An asparagine on one of the target's helices sits among leucines, phenylalanines and basic side chains, in the site where a nanobody is modelled to bind. The target is an HPt domain-containing protein from Eubacteriales. Structures and outcomes here all come from computed assessments of the interface, and no affinity has been measured.

Target sequence: MTIQECYEKMGGNFEEVIRRLRKEDFVKKFLVKFPDDPSYGELVESMDKGDVEVGFRAAHTLKGVCQNLGLERLFKSSNEVTEALRSGDKDKASTYMPQVKEDYKVTVDAINEFINNGE

Starting nanobody: EVQLVESGGGLVQAGGSLRLSCVASGIPVEENFMAWYRQPPGNERDWVATIFRGVADYADSVKGRFTVSRDNAKNTLYLQMNSLEPEDTATYYCWDNIKQIWGQGTLVTVSS

Structure prediction before any mutation:
Amino acid sequence: MTIQECYEKMGGNFEEVIRRLRKEDFVKKFLVKFPDDPSYGELVESMDKGDVEVGFRAAHTLKGVCQNLGLERLFKSSNEVTEALRSGDKDKASTYMPQVKEDYKVTVDAINEFINNGE
Amino acid sequence: EVQLVESGGGLVQAGGSLRLSCVASGIPVEENFMAWYRQPPGNERDWVATIFRGVADYADSVKGRFTVSRDNAKNTLYLQMNSLEPEDTATYYCWDNIKQIWGQGTLVTVSS
Repeated sequence: MTIQECYEKMGGNFEEVIRRLRKEDFVKKFLVKFPDDPSYGELVESMDKGDVEVGFRAAHTLKGVCQNLGLERLFKSSNEVTEALRSGDKDKASTYMPQVKEDYKVTVDAINEFINNGE
Repeated sequence: EVQLVESGGGLVQAGGSLRLSCVASGIPVEENFMAWYRQPPGNERDWVATIFRGVADYADSVKGRFTVSRDNAKNTLYLQMNSLEPEDTATYYCWDNIKQIWGQGTLVTVSS
């Protein structure tokens, strides 16, 4: 599995991320660490507890990580949750959480396949 | 306004140490892929170090001598440079991935 195929499976933008980061080795090195980033878990936990302040910080961090790594699909859904929590609208943020969870699973599954079968 | 401002450069003797700072405005250093580059006199800009989410990487020529770090409370990126050599003489630049911007640079001169 190539890094480009990985990005295609997760709905990412490989051409943009390679253009911005300049080296495929940087992309590979930091992409494989994404499943270890705690921000998604913190977002899910805080939303379950109804903690809007912690949820906002976690969502904002997840969005930022996705933007830097070119994870466009997960970036878009995490941005919706971030903006809802910025305005204090927990109920609206909760309506986006199923999409975030799906996009996260798609993203991590593709990355784990790349880790196991990538070049 | 979005800015990166480097400081801490100067003249140092070989074997010495310097700590460079890059203060960011309008960019959250904690979340962004950031890097240090250097431009030796009359040469192209070379990659020195990269940091993202607590993971750092270094050019072979500086491994073991240079350390990149962050202070998120001050929104500042650091480059600790130890065991400096004359070949480390360069203008050092901080760089941010999201905004694709450079600072103005800070000159480091290492005398033999």

Residues are numbered sequentially along each chain, without an antibody numbering scheme. That asparagine is the target's Asn68. Each round edits the incumbent, the best design so far, and is judged against it.

Round 1. What happens on changing the binder's asparagine 97 to glutamine, in CDR3?

Prediction: The edit destabilizes the complex. Asn97 hydrogen-bonds to the side chain and backbone of the target's Asn68, and through its own backbone to Arg20. Gln97 touches Arg20 and Leu21 but keeps only the bond to the Asn68 backbone, while the binder's Ile98 and Gln100 lose Arg20. The longer amide probably fits this network poorly.

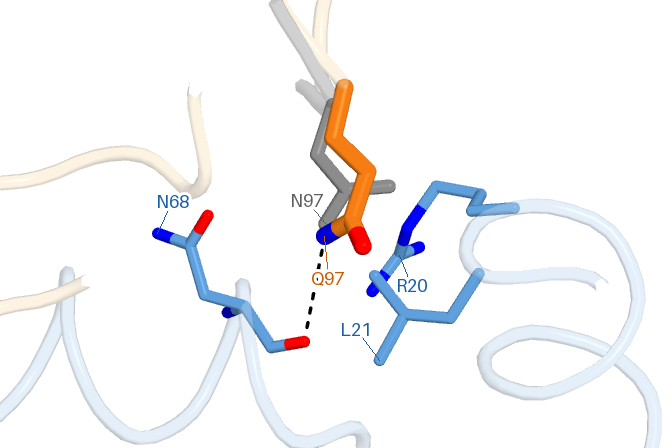
Asparagine 97 to glutamine, with the old side chain gray, the new one orange, and the target's Arg20, Leu21 and Asn68 blue. In every panel, a dashed line is a polar contact in that particular model; a bond that most other predictions lack is treated as absent in the text.

Round 2. How does the binder fare with phenylalanine 52 to alanine, in CDR2?

Prediction: Binding is expected to be severely impaired. Phe52 lies against the target's Phe30, Val65, Asn68 and Leu69, whereas the variant cannot be placed reliably. A methyl group is probably too small to cover this largely hydrophobic patch.

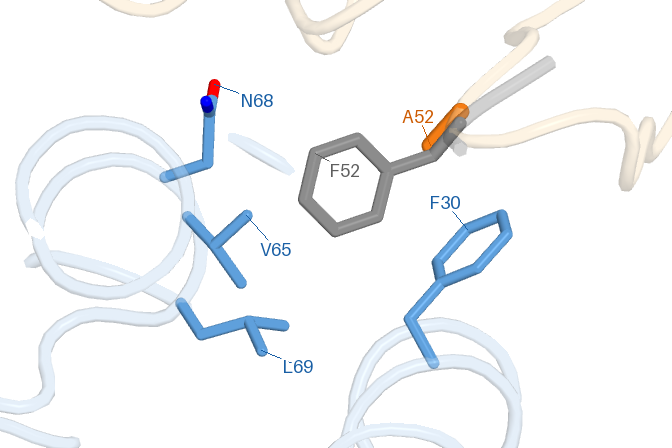
Phenylalanine 52 to alanine, with the target's Phe30, Val65, Asn68 and Leu69.

Round 3. What follows from phenylalanine 33 to tyrosine, in the binder's CDR1?

Prediction: This edit is harmful. Tyr33 retains the target's Leu21 and Phe30 and a backbone hydrogen bond to Asn68, but loses Phe26. The binder's Asn97 also shifts from Leu21 toward Arg20. The added hydroxyl may be unwelcome among nonpolar neighbours.

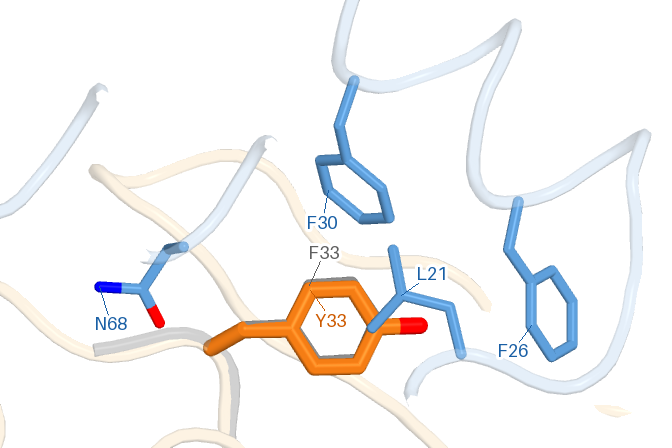
Phenylalanine 33 to tyrosine, with the target's Leu21, Phe26, Phe30 and Asn68.

Round 4. What does asparagine 32 to alanine do in CDR1?

Prediction: It stabilizes the complex and is carried forward. Both residues merely graze the target's Asn68, and the binder's Phe33 loses touch with Phe26, so contacts do not explain the gain. An effect on loop shape is possible.

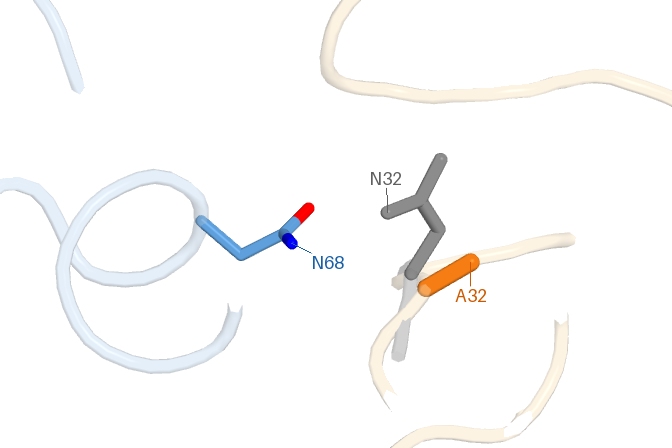
Asparagine 32 to alanine, beside the target's Asn68.

Round 5. With Ala32 in the binder, what comes of phenylalanine 33 to tyrosine?

Prediction: The edit is again expected to impair binding. Both rings touch the target's Leu21, Phe30 and Asn68, and the backbone bond persists. Loss of Phe26 cannot be the cause this time, which leaves the hydroxyl's polarity or bulk as a plausible cost.

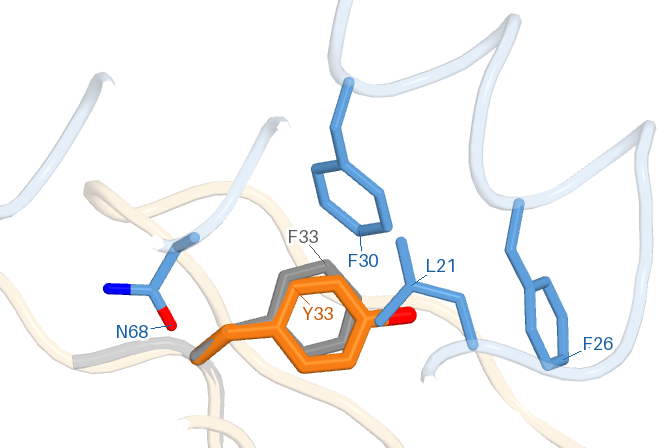
Phenylalanine 33 to tyrosine, with the target's Leu21, Phe26, Phe30 and Asn68.

Round 6. What is the effect of the binder's alanine 32 to glycine?

Prediction: The complex is strongly destabilized. Ala32 only brushes the target's Asn68, yet the glycine variant has no dependable bound arrangement. Glycine may loosen the backbone between the binder's residues 31 and 33, both of which hydrogen-bond to Asn68.

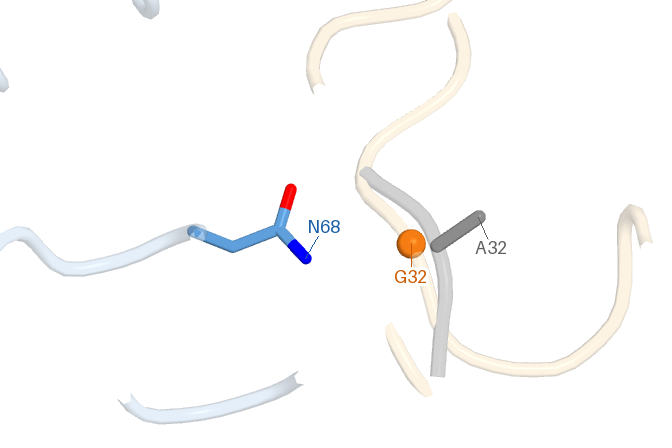
Alanine 32 to glycine, beside the target's Asn68.

Round 7. How does phenylalanine 33 to valine compare with the incumbent?

Prediction: It is harmless but brings no clear gain, so the incumbent stays. Val33 keeps the target's Leu21 and Asn68 while giving up Phe30, and the binder's Val55 and Ala56 pick up Lys29. An aromatic ring appears dispensable here.

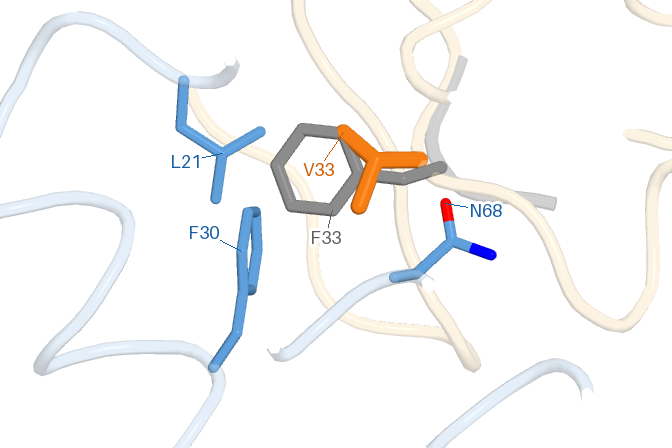
Phenylalanine 33 to valine, with the target's Leu21, Phe30 and Asn68.

Round 8. And the binder's phenylalanine 33 to isoleucine?

Prediction: This edit is expected to improve binding and joins the incumbent. Ile33 preserves the ring's contacts with the target's Leu21, Phe30 and Asn68, and the binder's Val55 gains Lys29. Isoleucine may combine valine's compact branching with enough length to reach Phe30.

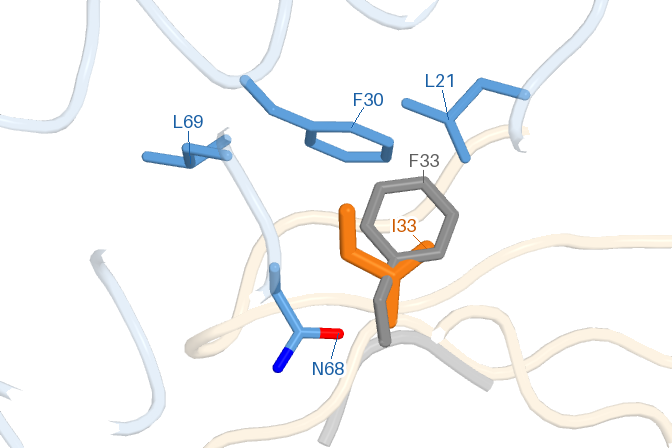
Phenylalanine 33 to isoleucine, with the target's Leu21, Phe30, Asn68 and Leu69.

Round 9. What results from isoleucine 98 to valine, in the binder's CDR3?

Prediction: The edit is helpful and is kept. Either side chain rests against the target's Gln67 and Asn68, so the contacts leave the gain unexplained. A smaller group may sit more easily on this polar surface.

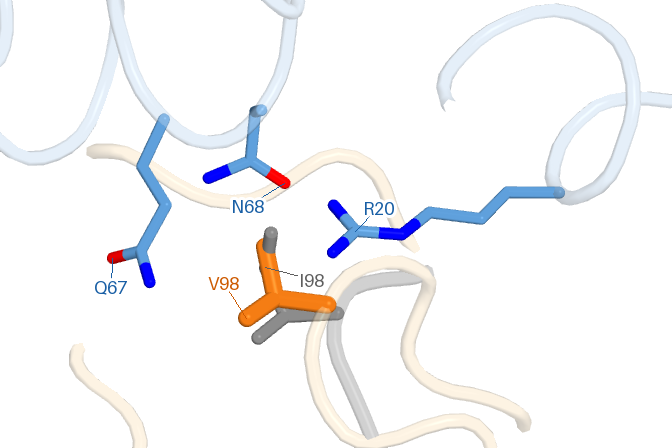
Isoleucine 98 to valine, with the target's Arg20, Gln67 and Asn68.

Round 10. How does the complex respond to the binder's isoleucine 33 to proline?

Prediction: It is sharply destabilized. Ile33 touches the target's Leu21 and Phe30 and bonds to Asn68 through its backbone, but no convincing placement emerges with proline. Proline restricts the backbone and lacks an amide hydrogen, and either feature could disrupt that bond.

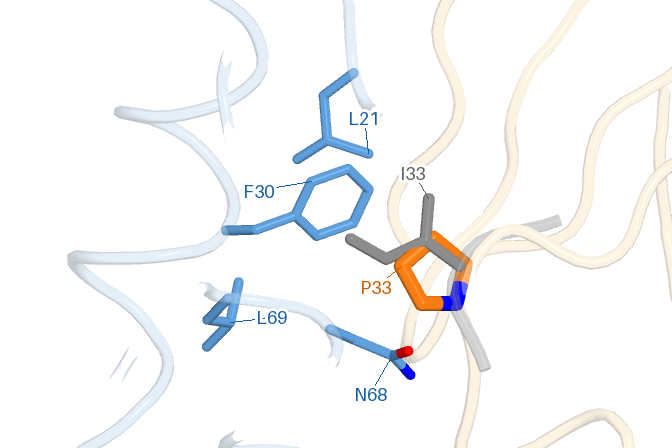
Isoleucine 33 to proline, with the target's Leu21, Phe30, Asn68 and Leu69.

Round 11. What about the binder's asparagine 97 to arginine?

Prediction: The edit is very harmful. Asn97 nestles against the target's Arg20 and Leu21 while bonding to Asn68, and the variant's position is too uncertain to assign contacts. Like glutamine, arginine may be too long, and it also brings positive charge near Arg20.

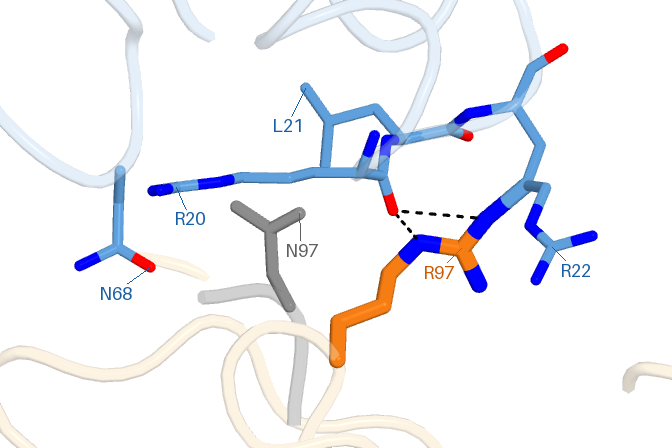
Asparagine 97 to arginine, with the target's Arg20, Leu21, Arg22 and Asn68.

Round 12. What happens when CDR2 takes phenylalanine 52 to leucine, valine 55 to threonine and alanine 56 to isoleucine?

Prediction: Together they stabilize the complex, and all are carried forward. Leu52 keeps the target's Phe30 and Leu69 but releases Val65 and Asn68. Thr55 stays on Phe30 and trades Lys29 for Lys33. Ile56 makes no lasting contact, whereas Ala56 had a backbone bond to Lys29. Elsewhere in the binder, Trp95 gains Leu21 and Ile33 loses Phe30. No single edit can be credited, though leucine seems to supply enough hydrophobic bulk where alanine did not.

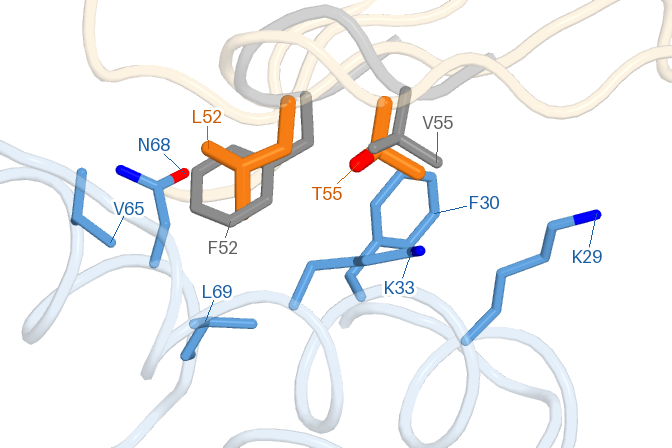
Phenylalanine 52 to leucine and valine 55 to threonine, with the target's Lys29, Phe30, Lys33, Val65, Asn68 and Leu69.

Round 13. How does the binder fare with arginine 53 to proline, aspartate 57 to glutamate and asparagine 97 to serine?

Prediction: The combination is expected to impair binding greatly. In the incumbent, Arg53 forms a salt bridge with the target's Asp37, Asp57 forms another with Lys29, and Asn97 bonds to Asn68. The variant yields no trustworthy structure for the complex. Proline removes a charge and the other edits alter reach, but their effects cannot be separated.

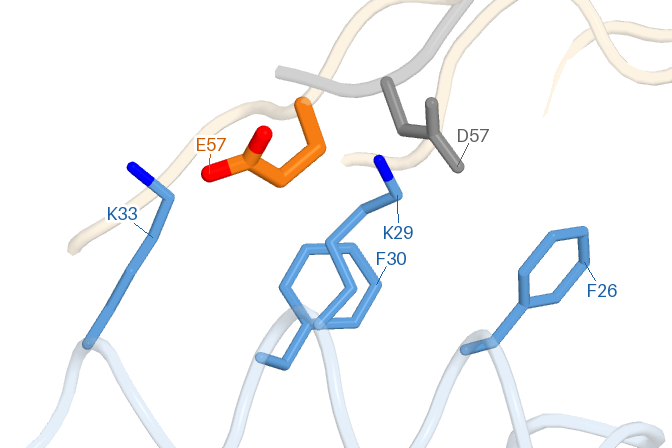
Aspartate 57 to glutamate, with the target's Phe26, Lys29, Phe30 and Lys33.

Round 14. What does tryptophan 95 to phenylalanine do in CDR3?

Prediction: It destabilizes the complex by a large margin. Trp95 touches the target's Leu21, while Phe95 has no steady partner. The binder's Asn97 also loses Arg20, Leu21 and its bond to the Asn68 backbone, although Val98 gains Arg20. The larger ring may brace the loop.

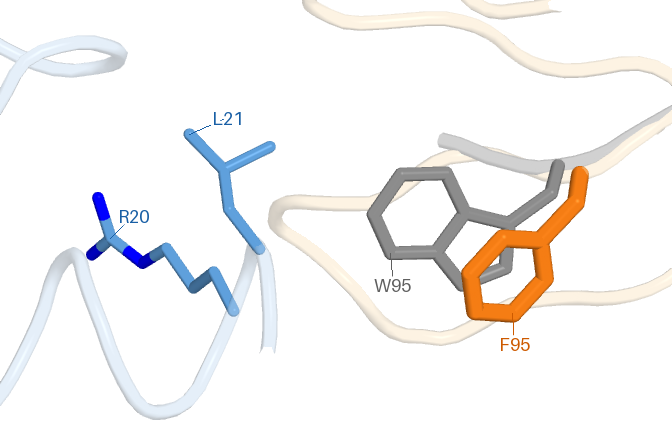
Tryptophan 95 to phenylalanine, with the target's Arg20 and Leu21.

Round 15. What follows from the binder's glutamate 31 to threonine, threonine 55 to leucine and asparagine 97 to histidine?

Prediction: The set is strongly harmful. Thr31 gains the target's Val65 but loses Glu31's hydrogen bond to His60. Leu55 swaps Lys33 for Lys29, and His97 bonds to the backbone of Asn68 but no longer to its side chain. The lost hydrogen bonds are plausible causes, though no edit is isolated.

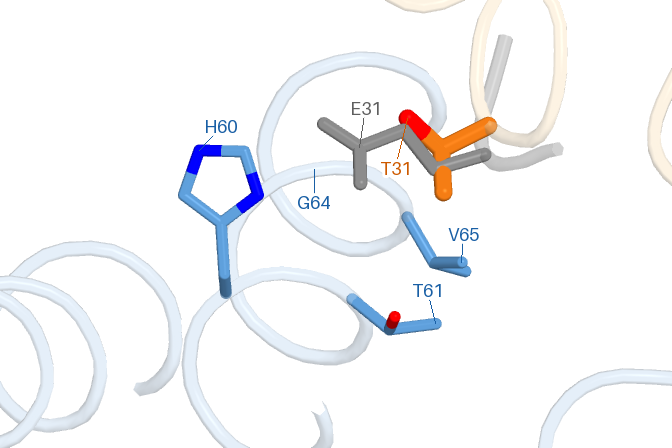
Glutamate 31 to threonine, with the target's His60, Thr61, Gly64 and Val65.

Round 16. What is the effect of the binder's isoleucine 33 to glutamine?

Prediction: Modelled binding is badly impaired. Ile33 rests on the target's Leu21 and Asn68, whereas the glutamine variant cannot be positioned with confidence. As with tyrosine, a polar group probably suits this spot poorly.

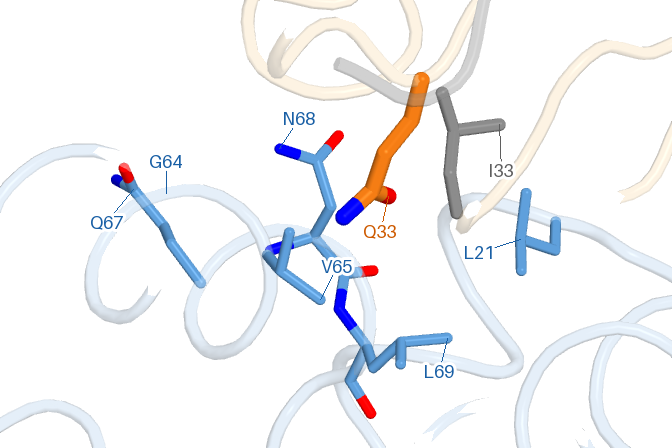
Isoleucine 33 to glutamine, overlaid on the incumbent's pose, with the target's Leu21, Gly64, Val65, Gln67, Asn68 and Leu69.

The best design is the incumbent from round 12, carrying Ala32, Ile33, Leu52, Thr55, Ile56 and Val98. It has a confidently modelled interface and is predicted to bind far better than the starting nanobody.

Final sequence: EVQLVESGGGLVQAGGSLRLSCVASGIPVEEAIMAWYRQPPGNERDWVATILRGTIDYADSVKGRFTVSRDNAKNTLYLQMNSLEPEDTATYYCWDNVKQIWGQGTLVTVSS

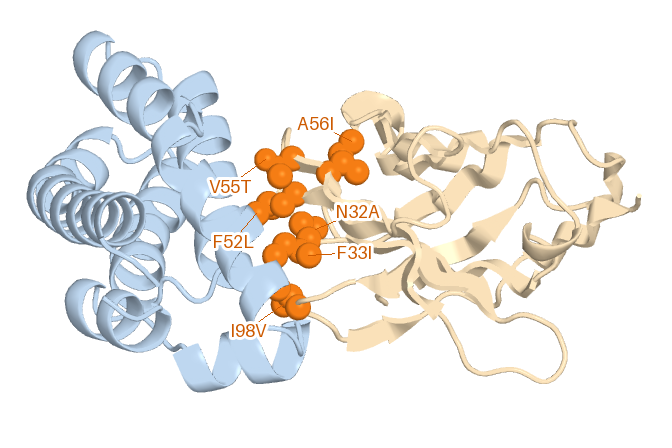
The whole final complex, with the target pale blue, the binder pale orange and side chains that differ from the start as orange spheres.

Against this target, the predictions favor a binder that surrounds Asn68 with hydrogen bonds, from the backbone at positions 31 and 33 and from a short asparagine at 97. The target's Leu21, Phe30 and Leu69 call for hydrophobic partners, with isoleucine at 33, leucine or phenylalanine at 52, and tryptophan at 95. Alanine is preferred at binder position 32 and valine at 98. The best design also pairs its Glu31 with the target's His60, Arg53 with Asp37, and Asp57 with Lys29, although these were changed only in combinations. The predictions argue against glycine at 32, proline or polar groups at 33, alanine at 52, phenylalanine at 95 and longer side chains at 97.